The target was an anti-sigma factor from Actinomycetes, possibly a single domain of it.

Target sequence: MVSESDSSFGDLVELQVPASSAYLTVLRTTAARLAARIGFTLDEIEDLRIAVDEAGAMLLPLATTGATMHCSFQLHPDILDVVVSVPAAKTDLPSRDSFAWTVLSALAGEVHSRVEDGRVSIMLRKKRG

Starting binder sequence: MSPFELYREQEKAFAILREFAKDYNVSPKDQKFLLKLFAKGLREYGITAEEYKKQLEEWKASQ

Here is the predicted structure of the unmutated complex.
């Protein structure tokens, strides 16, 4: 039987880490590996890694005590979608003209946030250039 | 560095970059590079906003 398919058709990678700065490296390392798998350039991989790290850092102050940070990576042909979320005690994200949002926008391109069901999520879409 | 200290340093550095970019007419491409330089330096090496300001001056001198 056909055993291998193009990873661009819906591979989803999920991970959970303690909501702590010590574990952001797991998120950014995973992002870099998956971006490399899709064929992003080294510059695009570095940009995504920085954006993912910043997204995680934005959520840490909002997280409930003892929270788990959830991260999903949805692979597409030329696109990587990253969602980072935490259960949140506070839902107020930094101003859209803050450093954090500026980094996300400049490096990932498409950026959104969502507050839903006691969770705050940041969604990044990085497209191969 | 605590999350609050990190946030404060980020906002200080960003204000410095905005003023620097305006004062020296820094291109959008170079602004992106300088932003990446700070984001990486802060997170991986713990640089302060003051150290970042020195890096900007050094970068300008090398132009």
């Amino acid at each position: 039987m056909v055993s291998e398919s193009d990873s661009s058709f819906g591979d989803l990678v999920e991970l959970q880490v303690p909501a702590s700065s010590a574990y952001l490296t797991v998120l950014r390392t995973t992002a870099a590996r998956l971006a490399a798998r899709i064929g992003f350039t080294l510059d695009e991989i570095e940009d995504l890694r920085i954006a993912v790290d910043e997204a995680g850092a934005m959520l840490l102050p909002l997280a409930t005590t003892g929270a788990t940070m959830h991260c999903s990576f949805q692979l597409h042909p030329d696109i990587l979608d990253v969602v980072v979320s935490v259960p949140a005690a506070k839902t107020d994200l930094p101003s859209r003209d803050s450093f954090a949002w500026t980094v996300l926008s400049a490096l990932a391109g498409e950026v959104h946030s969502r507050v839903e069901d006691g969770r705050v999520s940041i969604m990044l879409r990085k497209k191969r250039g | 560095m605590s999350p609050f200290e990190l946030y404060r340093e980020q906002e200080k550095a960003f204000a410095i970059l905005r003023e620097f970019a305006k004062d020296y007419n820094v291109s959008p491409k170079d602004q992106k590079f300088l932003l990446k330089l700070f984001a990486k330096g802060l997170r991986e090496y713990g640089i302060t906003a003051e150290e970042y300001k020195k890096q900007l001056e050094e970068w300008k001198a090398s132009q």

All structures and effects on binding were computed by a predictive model, and none was measured.

## Step 1: Q10Y and F38Y

The starting minibinder was the first template, meaning the best design so far. Its Q10, on helix 1, hydrogen-bonded to target E54, and both Q10 and F38, on helix 2, rested against target F99. Changing both to tyrosine was predicted to diminish binding, so the template stayed. The variant could not be placed reliably on the target, which left the cause unclear.

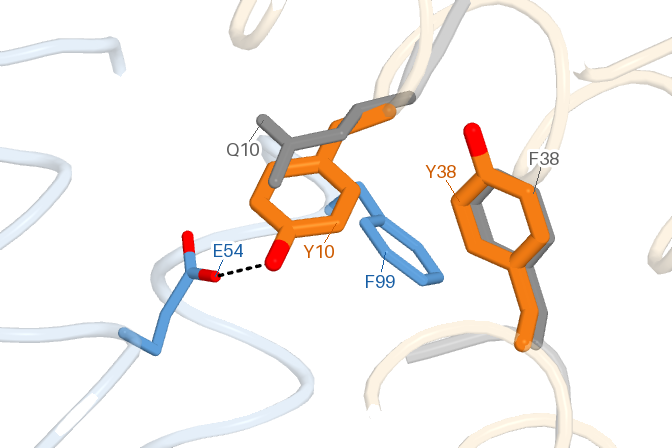
Q10Y and F38Y near target E54 and F99, with old side chains in gray, new ones in orange and target residues in blue. The close-ups each come from a single predicted structure, whose polar contacts are dashed; the discussion ignores those that don't recur across predictions.

## Step 2: F38M and R43H

Binder F38 touched target F99, while R43, also on helix 2, formed salt bridges with target D53 and E54. With methionine and histidine in their places, the design scored about level with the template and was not kept. Its pose was too uncertain to show whether either new residue took over those contacts.

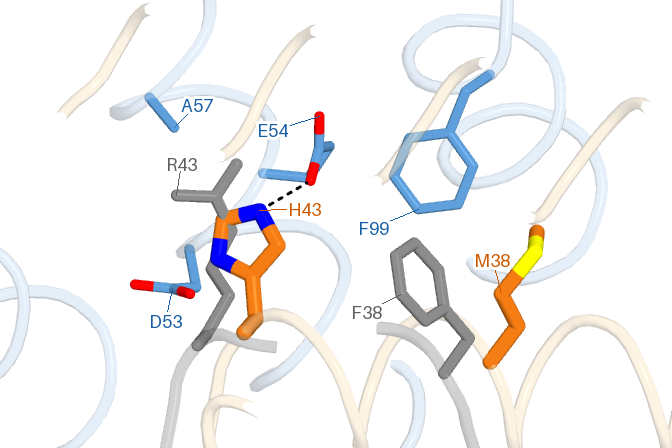
R43H and F38M with target D53, E54, A57 and F99.

## Step 3: K40I

On binder helix 2, K40 paired with target E46 but also lay near the like charge of target R49. Isoleucine here was inferior by the score and was dropped. No dependable pose emerged. In this template, losing the salt bridge may have cost more than relieving the repulsion gained.

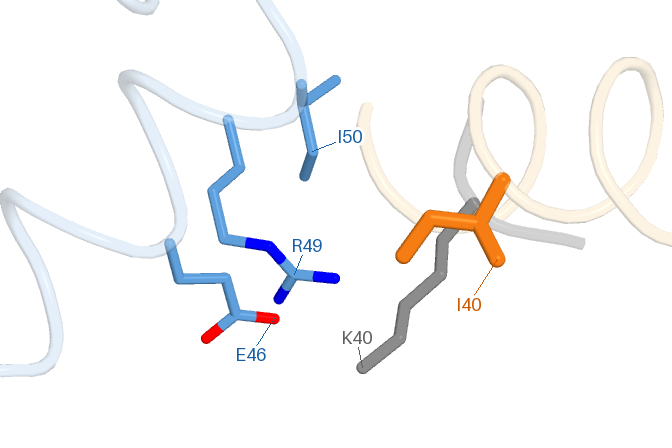
K40I beside target E46, R49 and I50.

## Step 4: F14N and R43L

These mutations replaced binder F14, which lay against target S98, F99 and T102 from helix 1, and R43, the partner of target D53 and E54. The pair scored below the template and was set aside. The model found no convincing placement. Removing a nonpolar contact, the salt bridges or both could have been responsible.

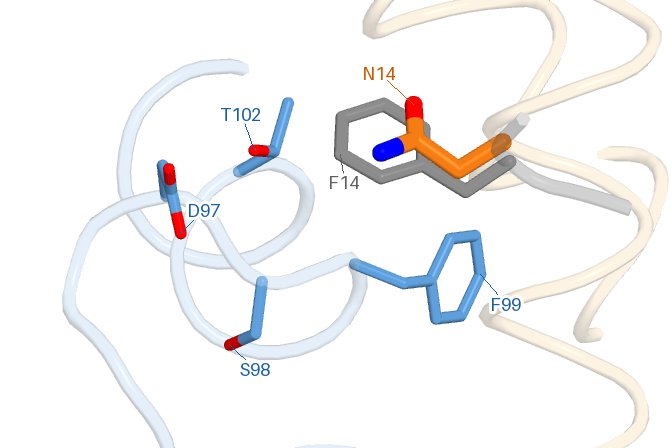
F14N, with the variant laid onto the template's pose, near target D97, S98, F99 and T102.

## Step 5: F14L

The ring of binder F14, in contact with target S98, F99 and T102, was exchanged for leucine. This single mutation was predicted to boost binding, and the variant became the template.

L14 still met target F99 and T102. On helix 2, binder K36 gained a salt bridge to target E46, and binder K40 settled against target I50. A smaller side chain that remained hydrophobic may have let both helices seat better.

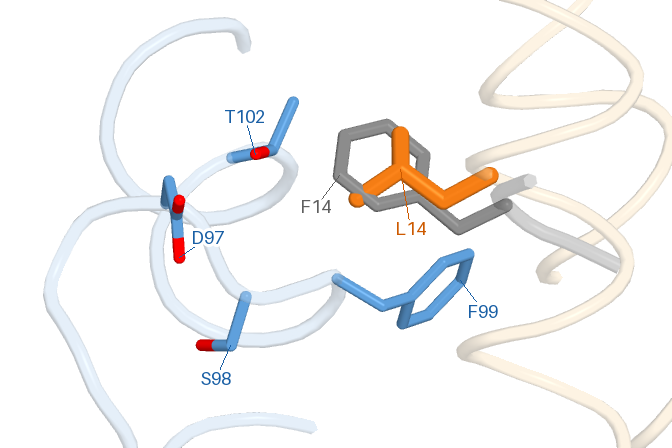
F14L among target D97, S98, F99 and T102.

## Step 6: Q10V and R43H

Both of these binder positions engaged target E54: Q10 through a hydrogen bond and R43 through a salt bridge. They also reached target F99 and D53, respectively. The double mutant scored far below the template and was discarded, with no trustworthy pose. Valine's side chain cannot hydrogen-bond, and histidine is shorter than arginine and mostly neutral, so the target's acidic pair probably lacked a good partner.

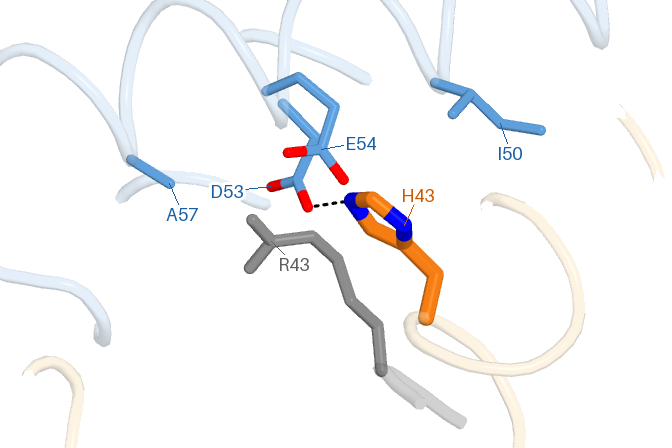
R43H with target I50, D53, E54 and A57.

## Step 7: Q10N and E11S

Two neighbors on binder helix 1 were shortened. Q10 had contacted target E54 and F99, while E11 had leaned on target S98 and hydrogen-bonded to the backbone of F99. The mutations were predicted to diminish binding sharply, and the template stood. The new contacts could not be assigned, but these side chains, though still polar, may have lacked the necessary reach.

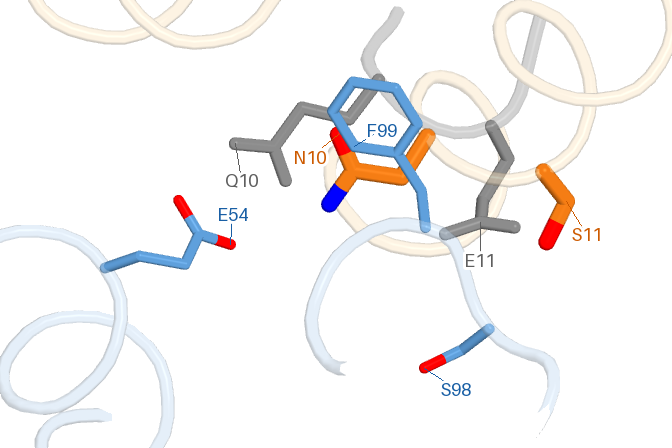
Q10N and E11S near target E54, S98 and F99.

## Step 8: L14F and R18Q

Binder L14, which touched target F99 and T102, reverted to phenylalanine. One turn along helix 1, R18, hydrogen-bonded to target T102, became glutamine. The result was inferior by the score and was not carried forward.

F14 covered target S98, F99 and T102, while Q18 made no lasting contact. Binder E44 gained a salt bridge to target R49, but binder K36 lost its bridge to target E46. That loss undid a gain from step 5, suggesting a role for the ring, although R18Q could have contributed.

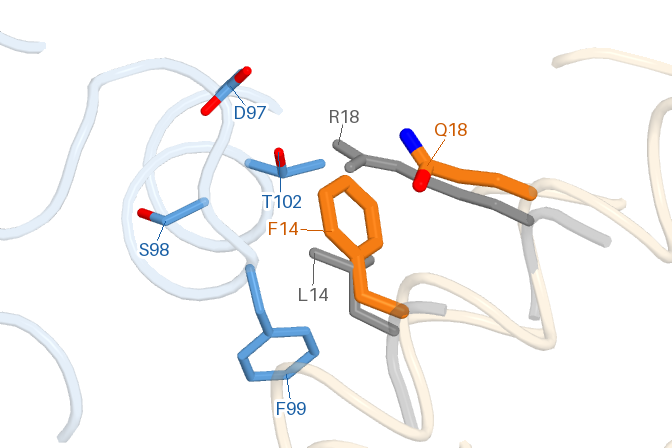
L14F and R18Q with target D97, S98, F99 and T102.

## Step 9: A21V and K54R

Neither A21, on binder helix 1, nor K54, on helix 3, held a steady contact with the target. With valine and arginine there, the design scored below the template, which was retained. The new residues also stayed off the interface, so the contacts did not explain the result.

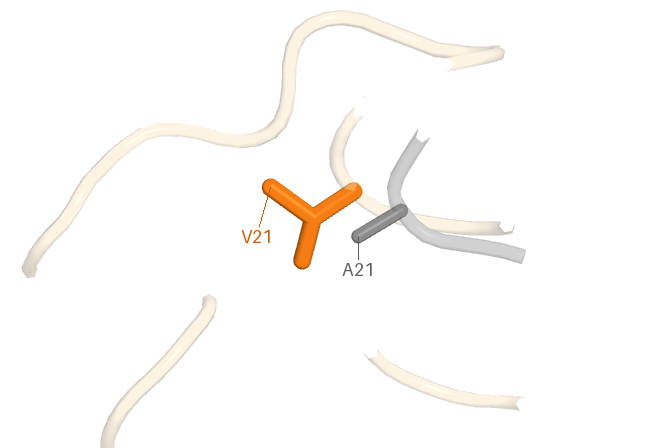
A21V, with no target residue close enough to be drawn.

## Step 10: F4E and K40I

On binder helix 1, F4 had no persistent target contact, whereas K40 on helix 2 bridged to target E46 and lay against target I50. Mutating them to glutamate and isoleucine gave a design superior by the score, and both mutations entered the template.

E4 remained off the interface, and I40 gave up the salt bridge but kept a nonpolar contact with target I50. K40I alone had scored below the template in step 3. Binder K36 had since paired with target E46, perhaps making K40's charge dispensable, but an indirect effect of F4E could not be excluded.

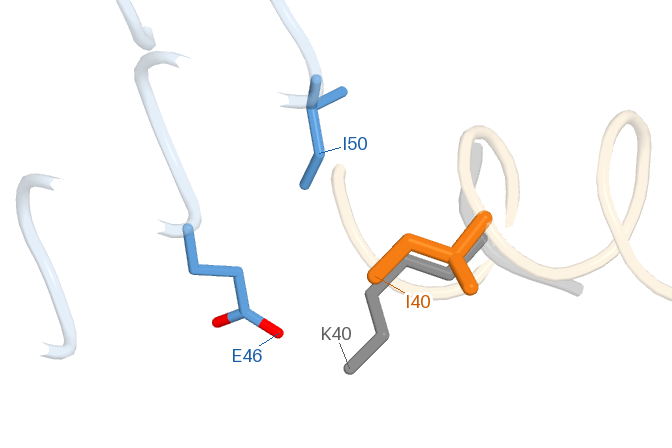
K40I beside target E46 and I50.

## Step 11: L14F and K60I

Binder L14, now touching target S98, F99 and T102, again became phenylalanine, while K60, off the interface on helix 3, became isoleucine. This variant was far inferior by the score and was rejected.

F14 met the same three target residues. Binder Q10 regained a hydrogen bond to target E54, while binder K36 lost its packing against target D47. As in step 8, the ring may have shifted helix 2, though its effect was not separated from that of K60I.

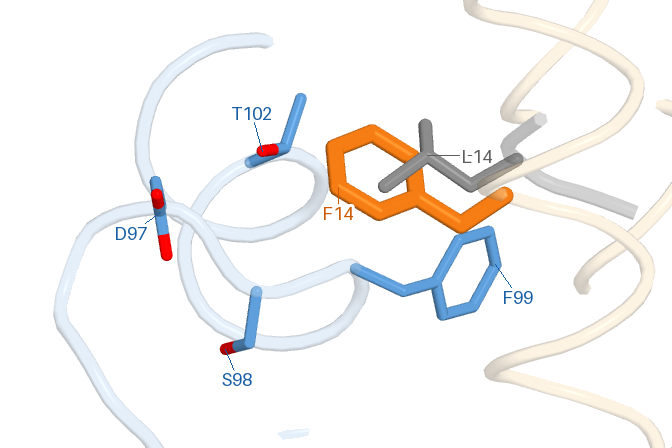
L14F among target D97, S98, F99 and T102.

## Step 12: R18Q and F38A

In this template, binder R18 only grazed target D97 and T102, and binder F38 rested on target F99. Replacing them with glutamine and alanine was predicted to boost binding greatly, and the variant became the template.

Q18 had no stable target partner. A38 still touched target F99, and its binder neighbor A39 now did too. Removing the bulky ring plausibly let F99 nestle closer to helix 2, but neither mutation was tested alone, so the gain belonged to the pair.

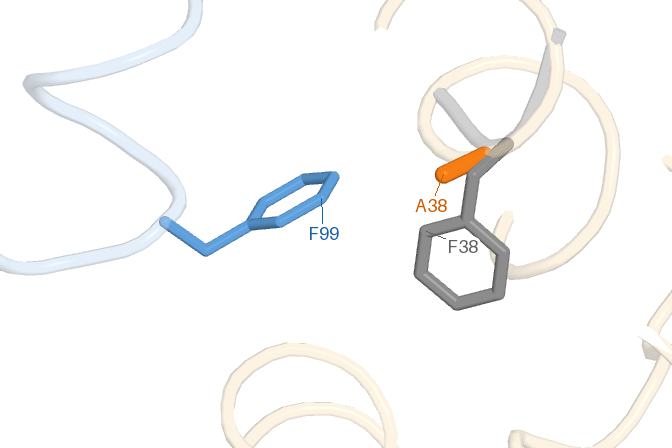
F38A next to target F99.

## Step 13: Q10F

Binder Q10, whose only contact by now was target F99, was changed to phenylalanine. The design scored far below the template and went no further. F10 also lay against F99, but binder R43 lost its salt bridge to target D53. A rigid ring may have crowded this part of the interface, a reading consistent with the tyrosine variant in step 1.

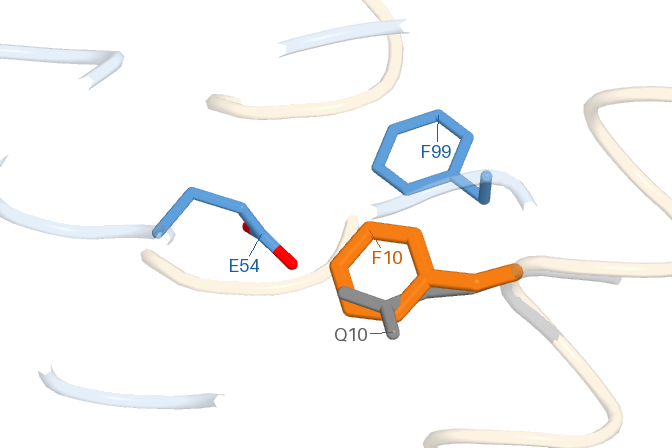
Q10F near target E54 and F99.

## Step 14: I16L

I16, on binder helix 1, made no sustained contact with the target. Swapping it for leucine was predicted to leave binding essentially unchanged, and the template kept isoleucine. L16 found no target partner either, so this conservative exchange probably mattered little to the interface.

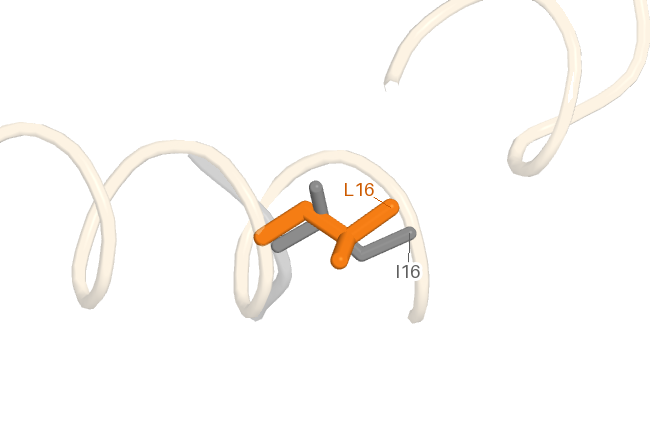
I16L, with no target residue near enough to show.

## Step 15: E44Q

On binder helix 2, E44 formed a salt bridge with target R49 while sitting near the negative charge of target D53. Glutamine scored on a par with the template and was not adopted. Q44 held no steady contact, so the loss of an attraction and of a repulsion may have roughly canceled.

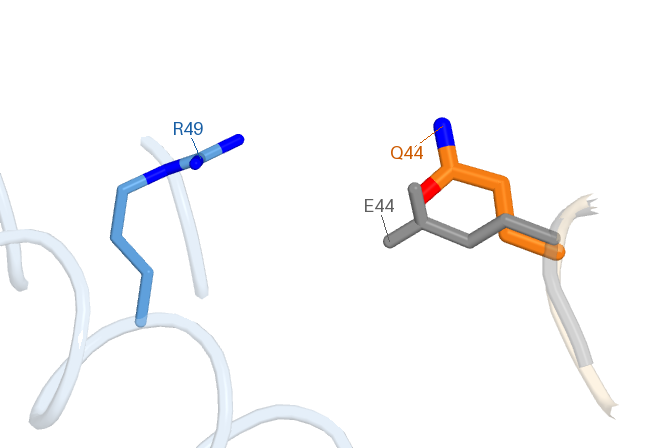
E44Q with target R49.

## Step 16: L35F and K36E

On helix 2, binder L35 fitted against target T102 and V103. Its neighbor K36 lay along target E46, I50 and L107 and formed salt bridges with E46 and D47. Introducing phenylalanine and glutamate was predicted to diminish binding severely, and the template was unchanged.

F35 reached only target T102. E36 still touched target I50 and L107, but lost both bridges and put a negative charge near D47. Binder A39 also came away from target F99. Charge reversal was a likely cause, although the larger ring could have shared the blame.

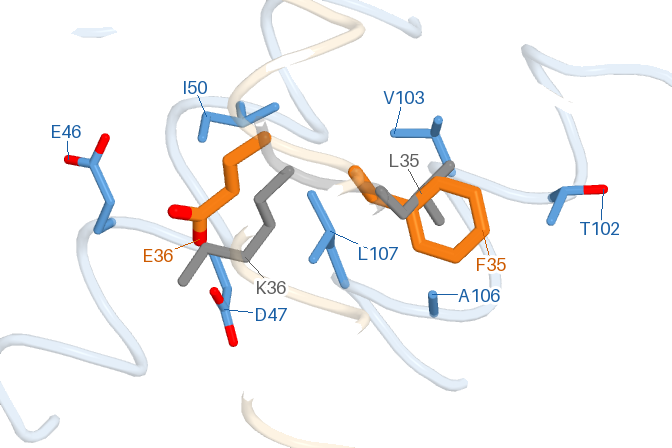
K36E and L35F with target E46, D47, I50, T102, V103, A106 and L107.

## Step 17: Q18K

Binder Q18, which had no regular target contact, became lysine. The variant was comparable by the score and did not replace the template. K18 merely brushed target D97, probably too lightly for the opposite charges to matter.

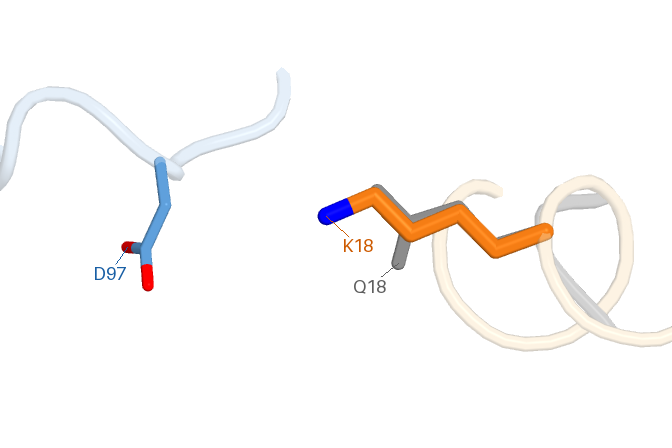
Q18K near target D97.

## What the target wanted

The best design overall came from step 12. It carried F4E, F14L, R18Q, F38A and K40I, scored far above the start and had a confidently predicted interface.

Final binder sequence: MSPEELYREQEKALAILQEFAKDYNVSPKDQKFLLKLAAIGLREYGITAEEYKKQLEEWKASQ

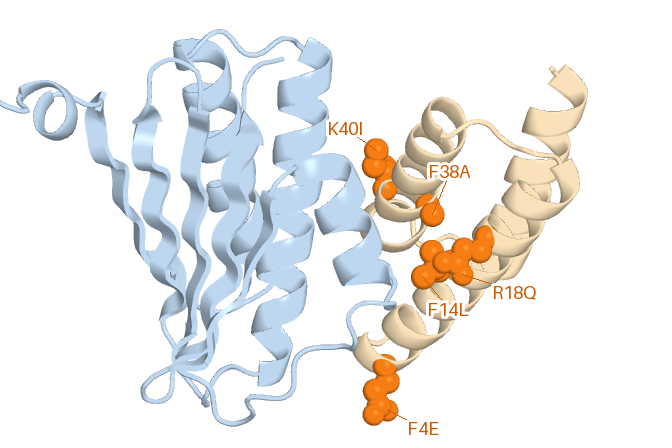
The whole final complex, with the target in pale blue, the binder in pale orange and side chains that differ from the start as orange spheres.

The predictions favored modestly sized side chains around target F99, T102 and V103: leucine at binder positions 14 and 35, and alanine at 38 and 39. Binder Q10 also flanked F99, and E11 reached its backbone. Phenylalanine was disfavored at binder positions 10 and 14, while the evidence on size at 35 and 38 came only from paired mutations.

Along the target's acidic helix, the predictions favored long, positive side chains, with binder K32 meeting target D47, K36 meeting E46 and D47, and R43 meeting D53 and E54, although K32 was never varied. Binder I40 covered target I50, but was favored only in a design that also had L14 and E4. Charge appeared optional at binder positions 18 and 44. By these predictions, the things to avoid were extra bulk near target F99 and, on the evidence of paired mutations, shorter side chains at binder positions 10 and 11 or a negative charge at 36.